# Mutating an antibody Fv against ribonuclease P protein

The target is the protein component of ribonuclease P, the enzyme that trims the 5′ leader from precursor tRNA, here from Fastidiosibacteraceae. The site spans several β-strands and their neighbouring helices and loops, mixing hydrophobic side chains with lysines. Every structure and binding outcome here is computed, and none is measured.

Target sequence: MLRNTLAKENILRGNEISAAFDHIFHKIYTPHFSFLIAEKSDEIPAVGVIIAKKKVKSAVKRNLCRRLIKESFRRHKHLFVGKAVVAIATKSAKSAQKGELWQSLEQFISASEVL

Starting Fv: VH: QVQLQESGPGLVKPSETLSLTCTVSGGSISSSNYYWGWIRQPPGKGLEWIGSINYSGDTDYNPSLKSRVTISVDTSKNQFSLKMNSMTAADTAVYYCARIAKVRNRNGVVGNIYAIDYWGQGTLVTVSS VL: QSALTQPPSVSGAPGQRVAISCTGSSAKSAFRADVHWYQQLPRTAPKLLIYGNNQRPSGVPDRFSGSQSGTSASLVITGLQPEDEADYFCQSYDLIDDVTVFGTGTKVTVL

The predicted pose of the binder on its target:
């Protein structure tokens, strides 16, 4: 059984997100999120989330998106050893229901299993 | 089969407003799968995206043109329109309307690909006194 | 300015291979979407040629292919034919700012 915890080291901060952009090797597009996947120099899987206020104005919705992205990543950290994932919300996320947002994440995980 | 047709004046005086309409036939502008865009091409030059709109009125604009551009949609007429204020000689171009696809990409993964799959024929707009 | 840089022109004899590069400007090129390509025959509107870096719409011959690596994309035409003489444009999308970006355009000449 893999550990399904999400420590501070598994969360990218602003400057860490910027640094990851130099090492992007794969991109996955889903209806409500785009995912950029970068190589890391260490083995620690990490996730960053970008949700522009101009795209998703509701703070409640932005927080829901962040929680769902982090939860999906937490459950599947084994796929991202040595990788950084940057999730970017699309404008359609503003009106997507929780189930639709989760379906977008399931497509991301399914596409990631073949990396 | 989807067709796009631009209509409007071919001649505009400097400082005045360009107004163009794109009529969509063979398909519905009300589909949530598409954005509808305006692109221009000065004679002998490259393509410049002006902006896009979906059926519900959500817009994106080229930042360099945003202050003088308004794009609107009329779903009852199956049309979308461009207004561009303060026209100058530099705005002389062929203006295209276009359909921007939000459909599934390769390998079955659903996503927004932002490709232009249909273009209108284009209409030349000349800005001249 | 976030235009994609393409060579102004390339040329080849019939049957030869030509390649067109499409290169993003520096800072934010990593968060652009996949690259699409358009063919514009003389005095016509552009037509979608390649989407998603390397996918051909129905009706596009397999002598047209695309690829992407790093900040650059490439369109390759093998078995060059006289009817391939046209302008070619790449296009991408800025995933952060929601901006559509075209390449500077490449004229392909068949010798």
């Amino acid at each position: 059984m893999l550990r399904n915890t999400l420590a501070k080291e598994n969360i990218l901060r602003g400057n860490e997100i910027s640094a990851a952009f130099d090492h992007i090797f794969h991109k996955i597009y889903t209806p409500h999120f785009s995912f950029l996947i970068a190589e890391k120099s260490d083995e620690i899987p990490a996730v960053g989330v970008i949700i522009a206020k101009k795209k998703v104005k509701s703070a409640v919705k932005r927080n829901l998106c962040r929680r769902l992205i982090k939860e999906s990543f937490r459950r599947h950290k084994h796929l991202f050893v040595g990788k950084a994932v940057v999730a970017i919300a699309t404008k359609s996320a503003k009106s997507a229901q929780k189930g639709e947002l989760w379906q977008s994440l399931e497509q991301f995980i399914s596409a990631s299993e073949v990396l | 089969q989807v067709q796009l047709q631009e209509s409007g004046p071919g001649l505009v005086k400097p400082s005045e407003t360009l107004s163009l309409t794109c009529t969509v036939s063979g398909g519905s502008i009300s589909s949530s799968n598409y954005y509808w865009g305006w692109i221009r091409q000065p004679p002998g030059k490259g393509l410049e995206w002006i902006g896009s709109i979906n059926y519900s009125g959500d817009t994106d604009y080229n930042p360099s043109l945003k202050s003088r551009v308004t794009i609107s949609v009329d779903t009852s007429k199956n049309q979308f329109s461009l207004k561009m204020n303060s026209m100058t000689a530099a705005d002389t171009a062929v203006y295209y309307c276009a359909r921007i696809a939000k459909v599934r990409n390769r390998n079955g993964v659903v996503g927004n690909i932002y490709a232009i799959d249909y273009w209108g024929q284009g209409t030349l707009v000349t800005v001249s006194s | 300015q976030s235009a994609l840089t393409q060579p102004p022109s390339v040329s080849g004899a019939p049957g030869q291979r030509v390649a067109i590069s499409c290169t993003g400007s520096s800072a934010k090129s990593a968060f652009r979407a996949d690259v699409h390509w358009y063919q514009q025959l003389p005095r016509t509107a552009p037509k979608l040629l390649i989407y998603g870096n390397n996918q051909r719409p129905s009706g596009v011959p397999d002598r047209f292919s695309g690829s992407q690596s790093g900040t650059s994309a490439s369109l390759v035409i093998t078995g060059l034919q006289p009817e391939d003489e046209a302008d070619y444009f790449c296009q991408s999308y800025d995933l952060i700012d929601d901006v559509t970006v075209f390449g500077t355009g490449t004229k392909v000449t068949v010798l």

HC and LC denote the binder's heavy and light chains, each numbered sequentially. The starting Fv is the running best until something replaces it.

## Trial 1: LC p.Leu95Gly

This CDR-L3 mutation is predicted to impair binding severely. LC Leu95 packs against target Tyr29 and Ser34, while glycine retains only the backbone hydrogen bond to target Lys55. Several CDR-L1 contacts also rearrange. Lost packing and a looser backbone probably both contribute.

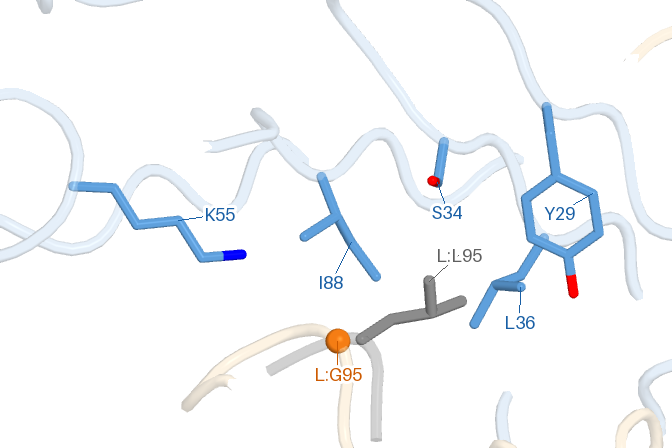
LC p.Leu95Gly near target Tyr29, Ser34, Leu36, Lys55 and Ile88, with the old side chain gray, the new orange and target residues blue. The close-ups each come from a single predicted structure, whose polar contacts are dashed; the text counts only contacts that most of the models share.

## Trial 2: LC p.Asp98Asn

Predicted affinity falls. In CDR-L3, LC Asp98 forms a salt bridge with target Lys55 and rests against target Lys91. Asparagine keeps just a hydrogen bond to that Lys55. The two side chains are nearly the same size, so charge looks like the important difference.

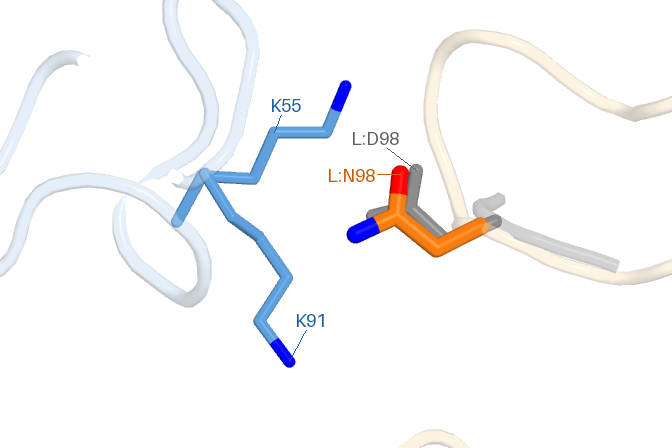
LC p.Asp98Asn with target Lys55 and Lys91.

## Trial 3: HC p.Asn105Ile + LC p.Asp34Val

Together these reduce predicted binding. LC Asp34 in CDR-L1 hydrogen-bonds and packs with target Tyr29, which valine only grazes. In CDR-H3, isoleucine loses the faint contact HC Asn105 has with the same tyrosine. The Fv shifts, gaining CDR-H3 contacts but breaking the salt bridge from HC Asp58 to target Lys94. Neither mutation can be blamed individually.

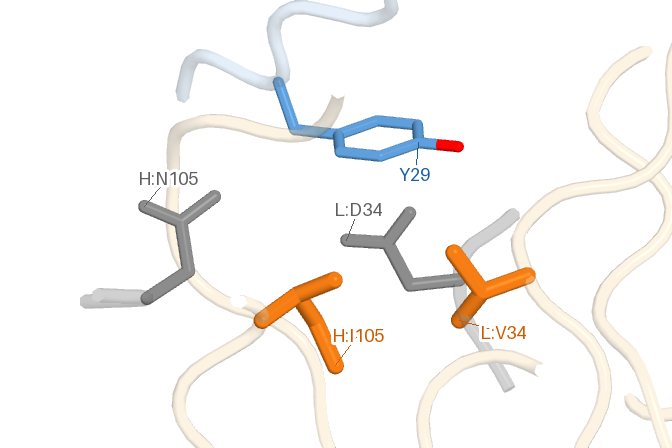
LC p.Asp34Val and HC p.Asn105Ile with target Tyr29.

## Trial 4: HC p.Asp58Tyr

This CDR-H2 variant is inferior by the score. HC Asp58 pairs with target Lys94, whereas tyrosine merely brushes target Lys91. New packing elsewhere apparently cannot replace the salt bridge.

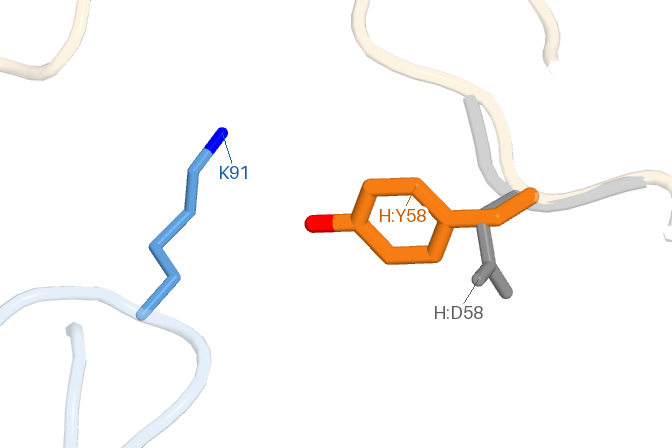
HC p.Asp58Tyr with target Lys91, the old binder overlaid on the new pose.

## Trial 5: HC p.Asp58Phe

Predicted affinity falls sharply. Phenylalanine gives up the same salt bridge and finds no lasting partner. The pose moves, weakening the light chain's hold on target Tyr29 and Ser34. Both aromatic results suggest that this lysine-rich patch prefers a carboxylate.

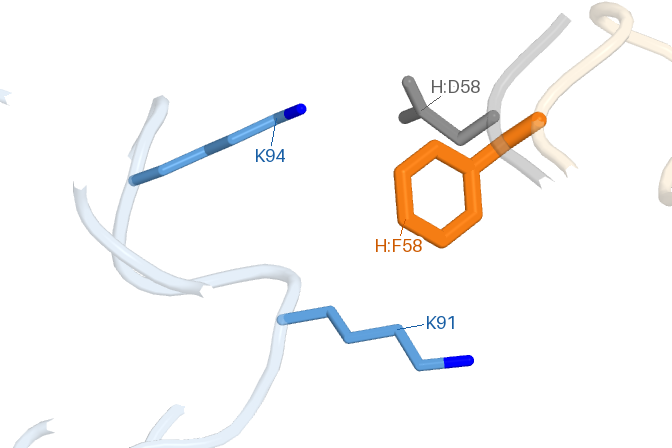
HC p.Asp58Phe with target Lys91 and Lys94.

## Trial 6: LC p.Asp34Leu

Predicted binding is reduced. Leucine still packs on target Tyr29 but loses both the side-chain and backbone hydrogen bonding of aspartate. As the valine variant also hints, hydrophobic contact alone seems insufficient at this CDR-L1 position.

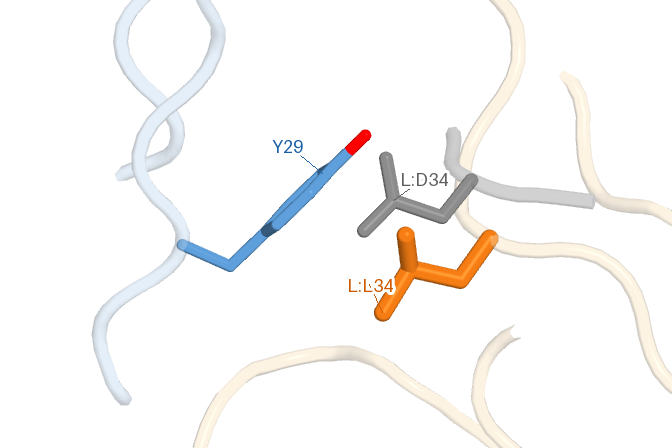
LC p.Asp34Leu with target Tyr29.

## Trial 7: HC p.Val110Ala

Predicted binding is essentially unchanged, so the running best stays. HC Val110 in CDR-H3 only skims target Tyr29, Thr30, Pro31 and Gln107, and alanine skims just the proline. There is probably little here to lose.

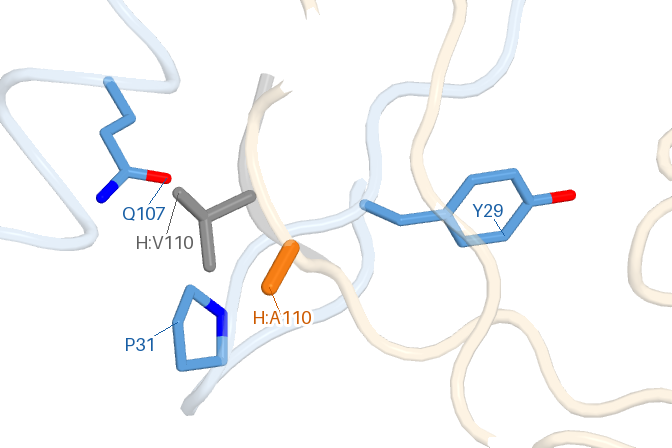
HC p.Val110Ala with target Tyr29, Pro31 and Gln107.

## Trial 8: HC p.Val110Arg + LC p.Asp98Asn

The pair is predicted to impair binding heavily. HC Arg110 hardly reaches target Tyr29. LC Asn98 packs on target Lys91 without the bridge to Lys55, and HC Asp58 loses target Lys94. The drop exceeds that for the asparagine alone, so arginine probably adds a penalty, perhaps by bringing positive charge toward a basic protein.

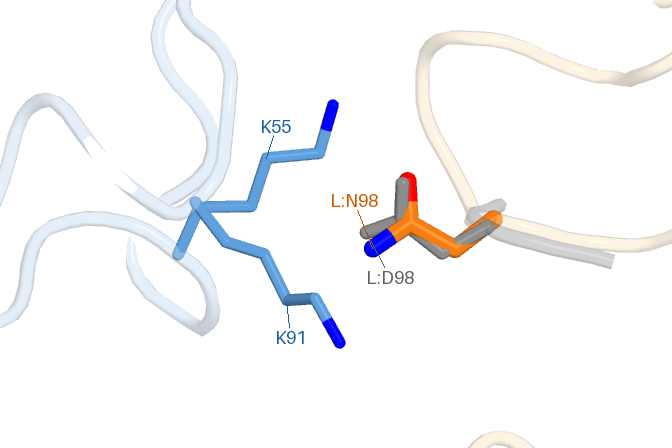
LC p.Asp98Asn with target Lys55 and Lys91.

## Trial 9: LC p.Ala30Lys

This CDR-L1 mutation is predicted to improve binding and enters the running best. LC Ala30 contacts only target Phe21. Lysine keeps that packing, hydrogen-bonds to target Ser18 and forms a salt bridge with target Asp22. Next door, LC Phe31 picks up target Ile17 and Ile50. Lysine seems to fit because its hydrocarbon stem can lie against the ring while its amine reaches a local negative charge.

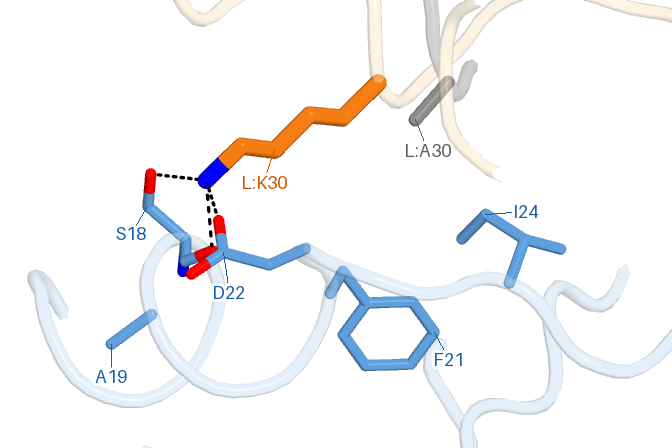
LC p.Ala30Lys with target Ser18, Ala19, Phe21, Asp22 and Ile24.

## Trial 10: HC p.Val109Ile

Predicted affinity rises, and the mutation is carried forward alongside LC Lys30. In CDR-H3, valine lightly touches target Tyr29 and Gln107, and isoleucine only the tyrosine. These contacts do not explain the gain.

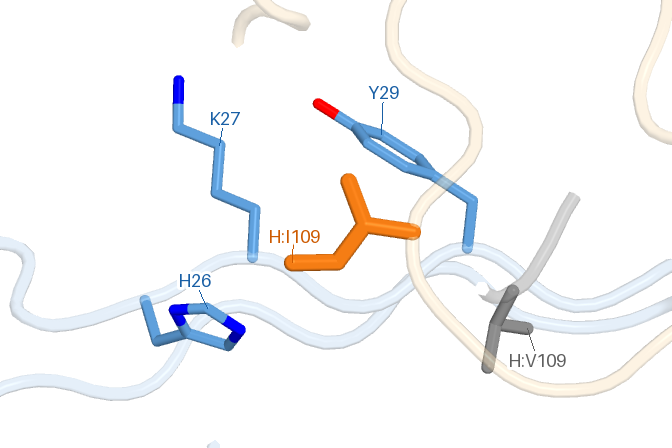
HC p.Val109Ile with target His26, Lys27 and Tyr29, the old binder overlaid on the new pose.

## Trial 11: HC p.Asn112Glu

Predicted binding stays about level, and the mutation is not kept. HC Asn112 in CDR-H3 has no consistent target contact in the running best. Glutamate packs against target Pro31 but finds no charged partner. A salt bridge that LC Asp34 has by now formed with target Lys27 disappears, possibly offsetting the packing.

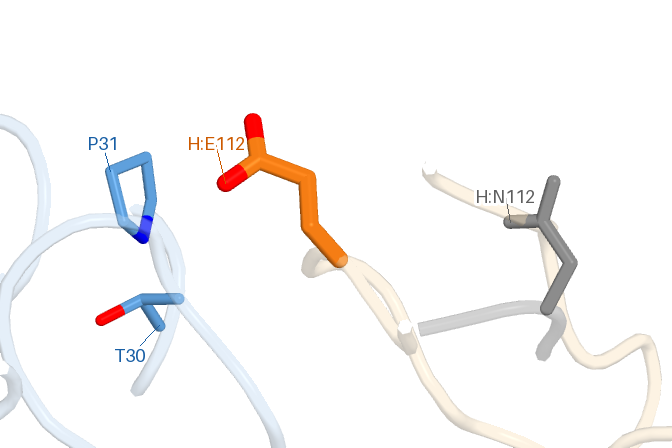
HC p.Asn112Glu with target Thr30 and Pro31, the old binder overlaid on the new pose.

## Trial 12: HC p.Val110Leu

There is no real change in predicted binding, so valine stays. It now has no stable contact, and leucine only grazes target Pro31. HC Asn105 and Asn112 gain hydrogen bonds to the backbone of target Tyr29 and Thr30, respectively, without evident benefit.

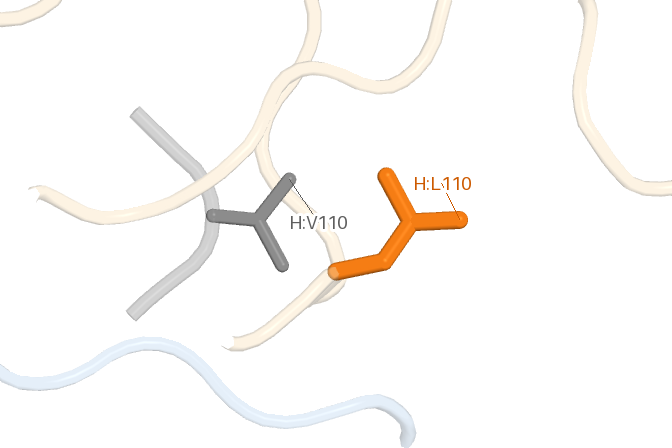
HC p.Val110Leu, the old binder overlaid on the new pose, with no target residue near enough to draw.

## Trial 13: LC p.Lys30Phe

Predicted binding is greatly reduced. Phenylalanine packs against target Phe21 and Asp22 but cannot supply lysine's salt bridge or its hydrogen bond to target Ser18. Some other contacts go too. Since lysine also beats alanine, its charged tip is the likely advantage.

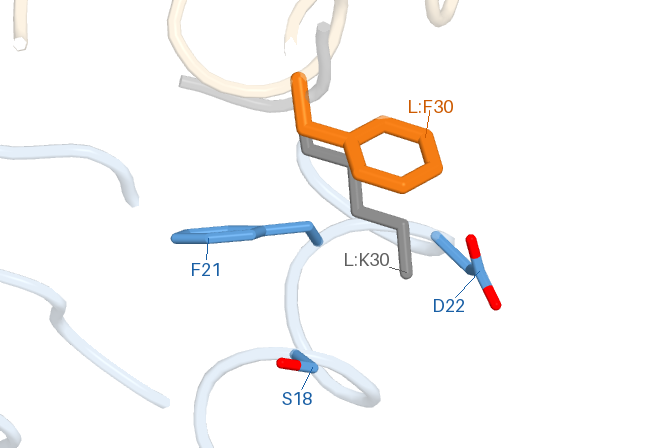
LC p.Lys30Phe with target Ser18, Phe21 and Asp22.

## Trial 14: LC p.Ile96Gln

The mutation is predicted to impair binding. LC Ile96 in CDR-L3 sits against target strand residues Ile50 and Ile88. Glutamine preserves the backbone hydrogen bond to target Lys55 but loses that packing, and several CDR-L1 contacts lapse. A polar amide presumably suits this hydrophobic patch poorly.

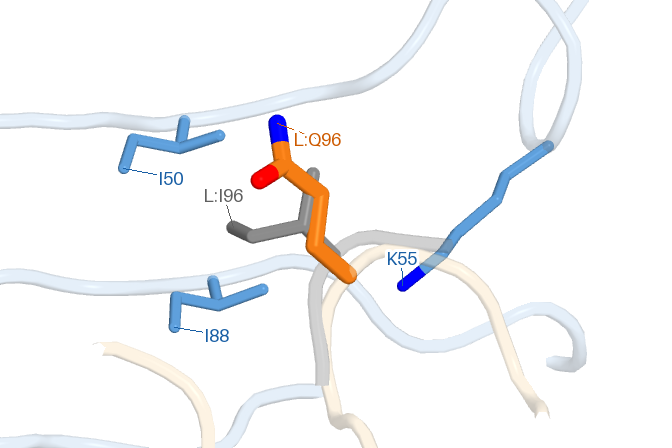
LC p.Ile96Gln with target Ile50, Lys55 and Ile88.

## Trial 15: HC p.Arg106Met + LC p.Asp97Val

Predicted affinity falls with this pair. Neither arginine nor methionine at HC position 106, in CDR-H3, engages the target consistently. In CDR-L3, valine reduces the salt bridge between LC Asp97 and target Lys54 to a glancing contact. That is the more visible explanation, though neither mutation is tested alone.

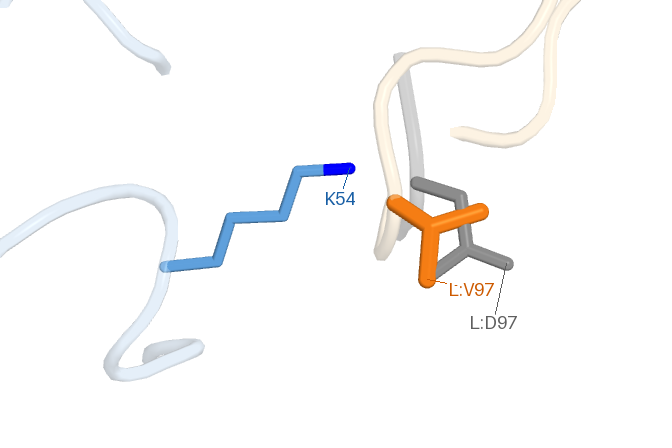
LC p.Asp97Val with target Lys54.

## Trial 16: HC p.Val110Leu + LC p.Arg32Phe

Predicted binding is improved, and both mutations join the running best. HC Leu110 again just brushes target Pro31, and the CDR-H3 hydrogen bonds of trial 12 return. In CDR-L1, LC Phe32 keeps arginine's backbone hydrogen bond to target Lys27, while LC Phe31 trades target Ile88 for Leu36. LC Asp34 loses its salt bridge.

Leucine alone is neutral, which points to phenylalanine or the combination. Removing a positive charge near target Lys27 might help, but the contacts do not settle it.

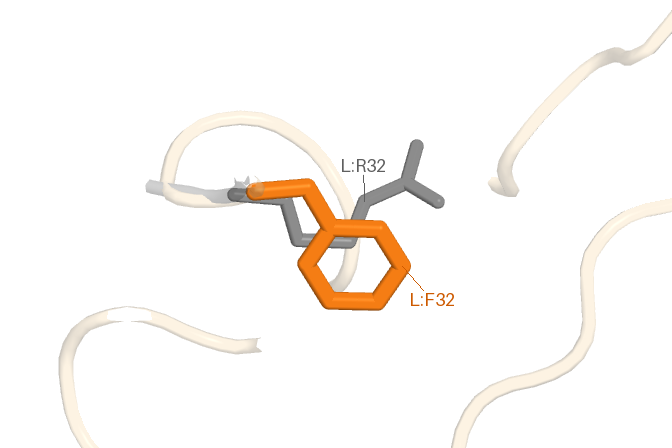
LC p.Arg32Phe, with no target residue near enough to draw.

## Trial 17: HC p.Asn107Tyr

Predicted binding is about the same, and the mutation is left out. HC Asn107 in CDR-H3 lightly contacts target Ile28 and Ala111. Tyrosine hydrogen-bonds to target His26 and packs against it, Ala111 and Val114. Why this extra contact brings no gain is unclear.

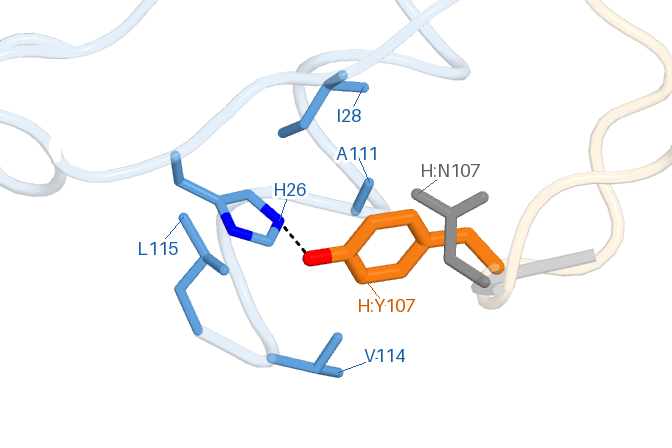
HC p.Asn107Tyr with target His26, Ile28, Ala111, Val114 and Leu115.

## The final design

The overall best comes from trial 16 and carries HC p.Val109Ile + HC p.Val110Leu + LC p.Ala30Lys + LC p.Arg32Phe. Its predicted binding is far better than the starting Fv's, and the interface is modelled with confidence.

Final Fv: VH: QVQLQESGPGLVKPSETLSLTCTVSGGSISSSNYYWGWIRQPPGKGLEWIGSINYSGDTDYNPSLKSRVTISVDTSKNQFSLKMNSMTAADTAVYYCARIAKVRNRNGILGNIYAIDYWGQGTLVTVSS VL: QSALTQPPSVSGAPGQRVAISCTGSSAKSKFFADVHWYQQLPRTAPKLLIYGNNQRPSGVPDRFSGSQSGTSASLVITGLQPEDEADYFCQSYDLIDDVTVFGTGTKVTVL

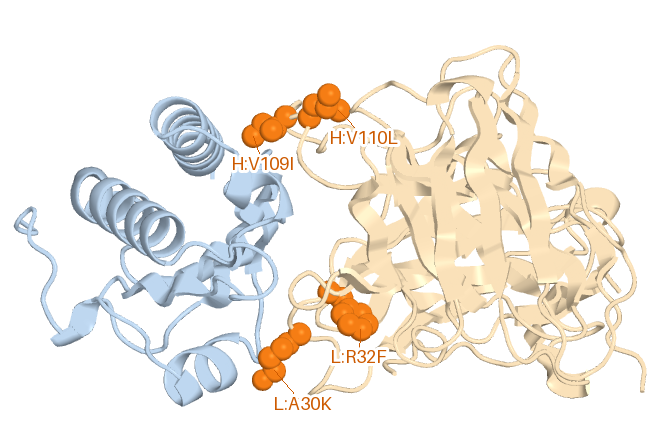
The final complex, with the target pale blue, the binder pale orange and side chains that differ from the start as orange spheres.

## What the predictions favor

On the target's strands, the predictions favor aliphatic packing from LC Leu95 and Ile96 against Ser34, Ile50 and Ile88, plus hydrogen bonding from LC Asp34 to Tyr29. Glycine at LC 95, glutamine at LC 96 and leucine at LC 34 all reduce predicted binding.

Charge is best matched locally. LC Asp98 pairs with target Lys55, HC Asp58 and Asp60 both end up at target Lys91, and LC Asp97 is probably worth keeping for target Lys54. Beside target Asp22, the preference switches to lysine at LC 30.

CDR-H3 is more forgiving: isoleucine is favored at HC 109, and HC 110 accepts alanine, valine or leucine, with leucine paired with LC Phe32 in the best design. The predictions argue against arginine at HC 110 and against trading the paired charges at HC 58 or LC 30 for aromatic bulk.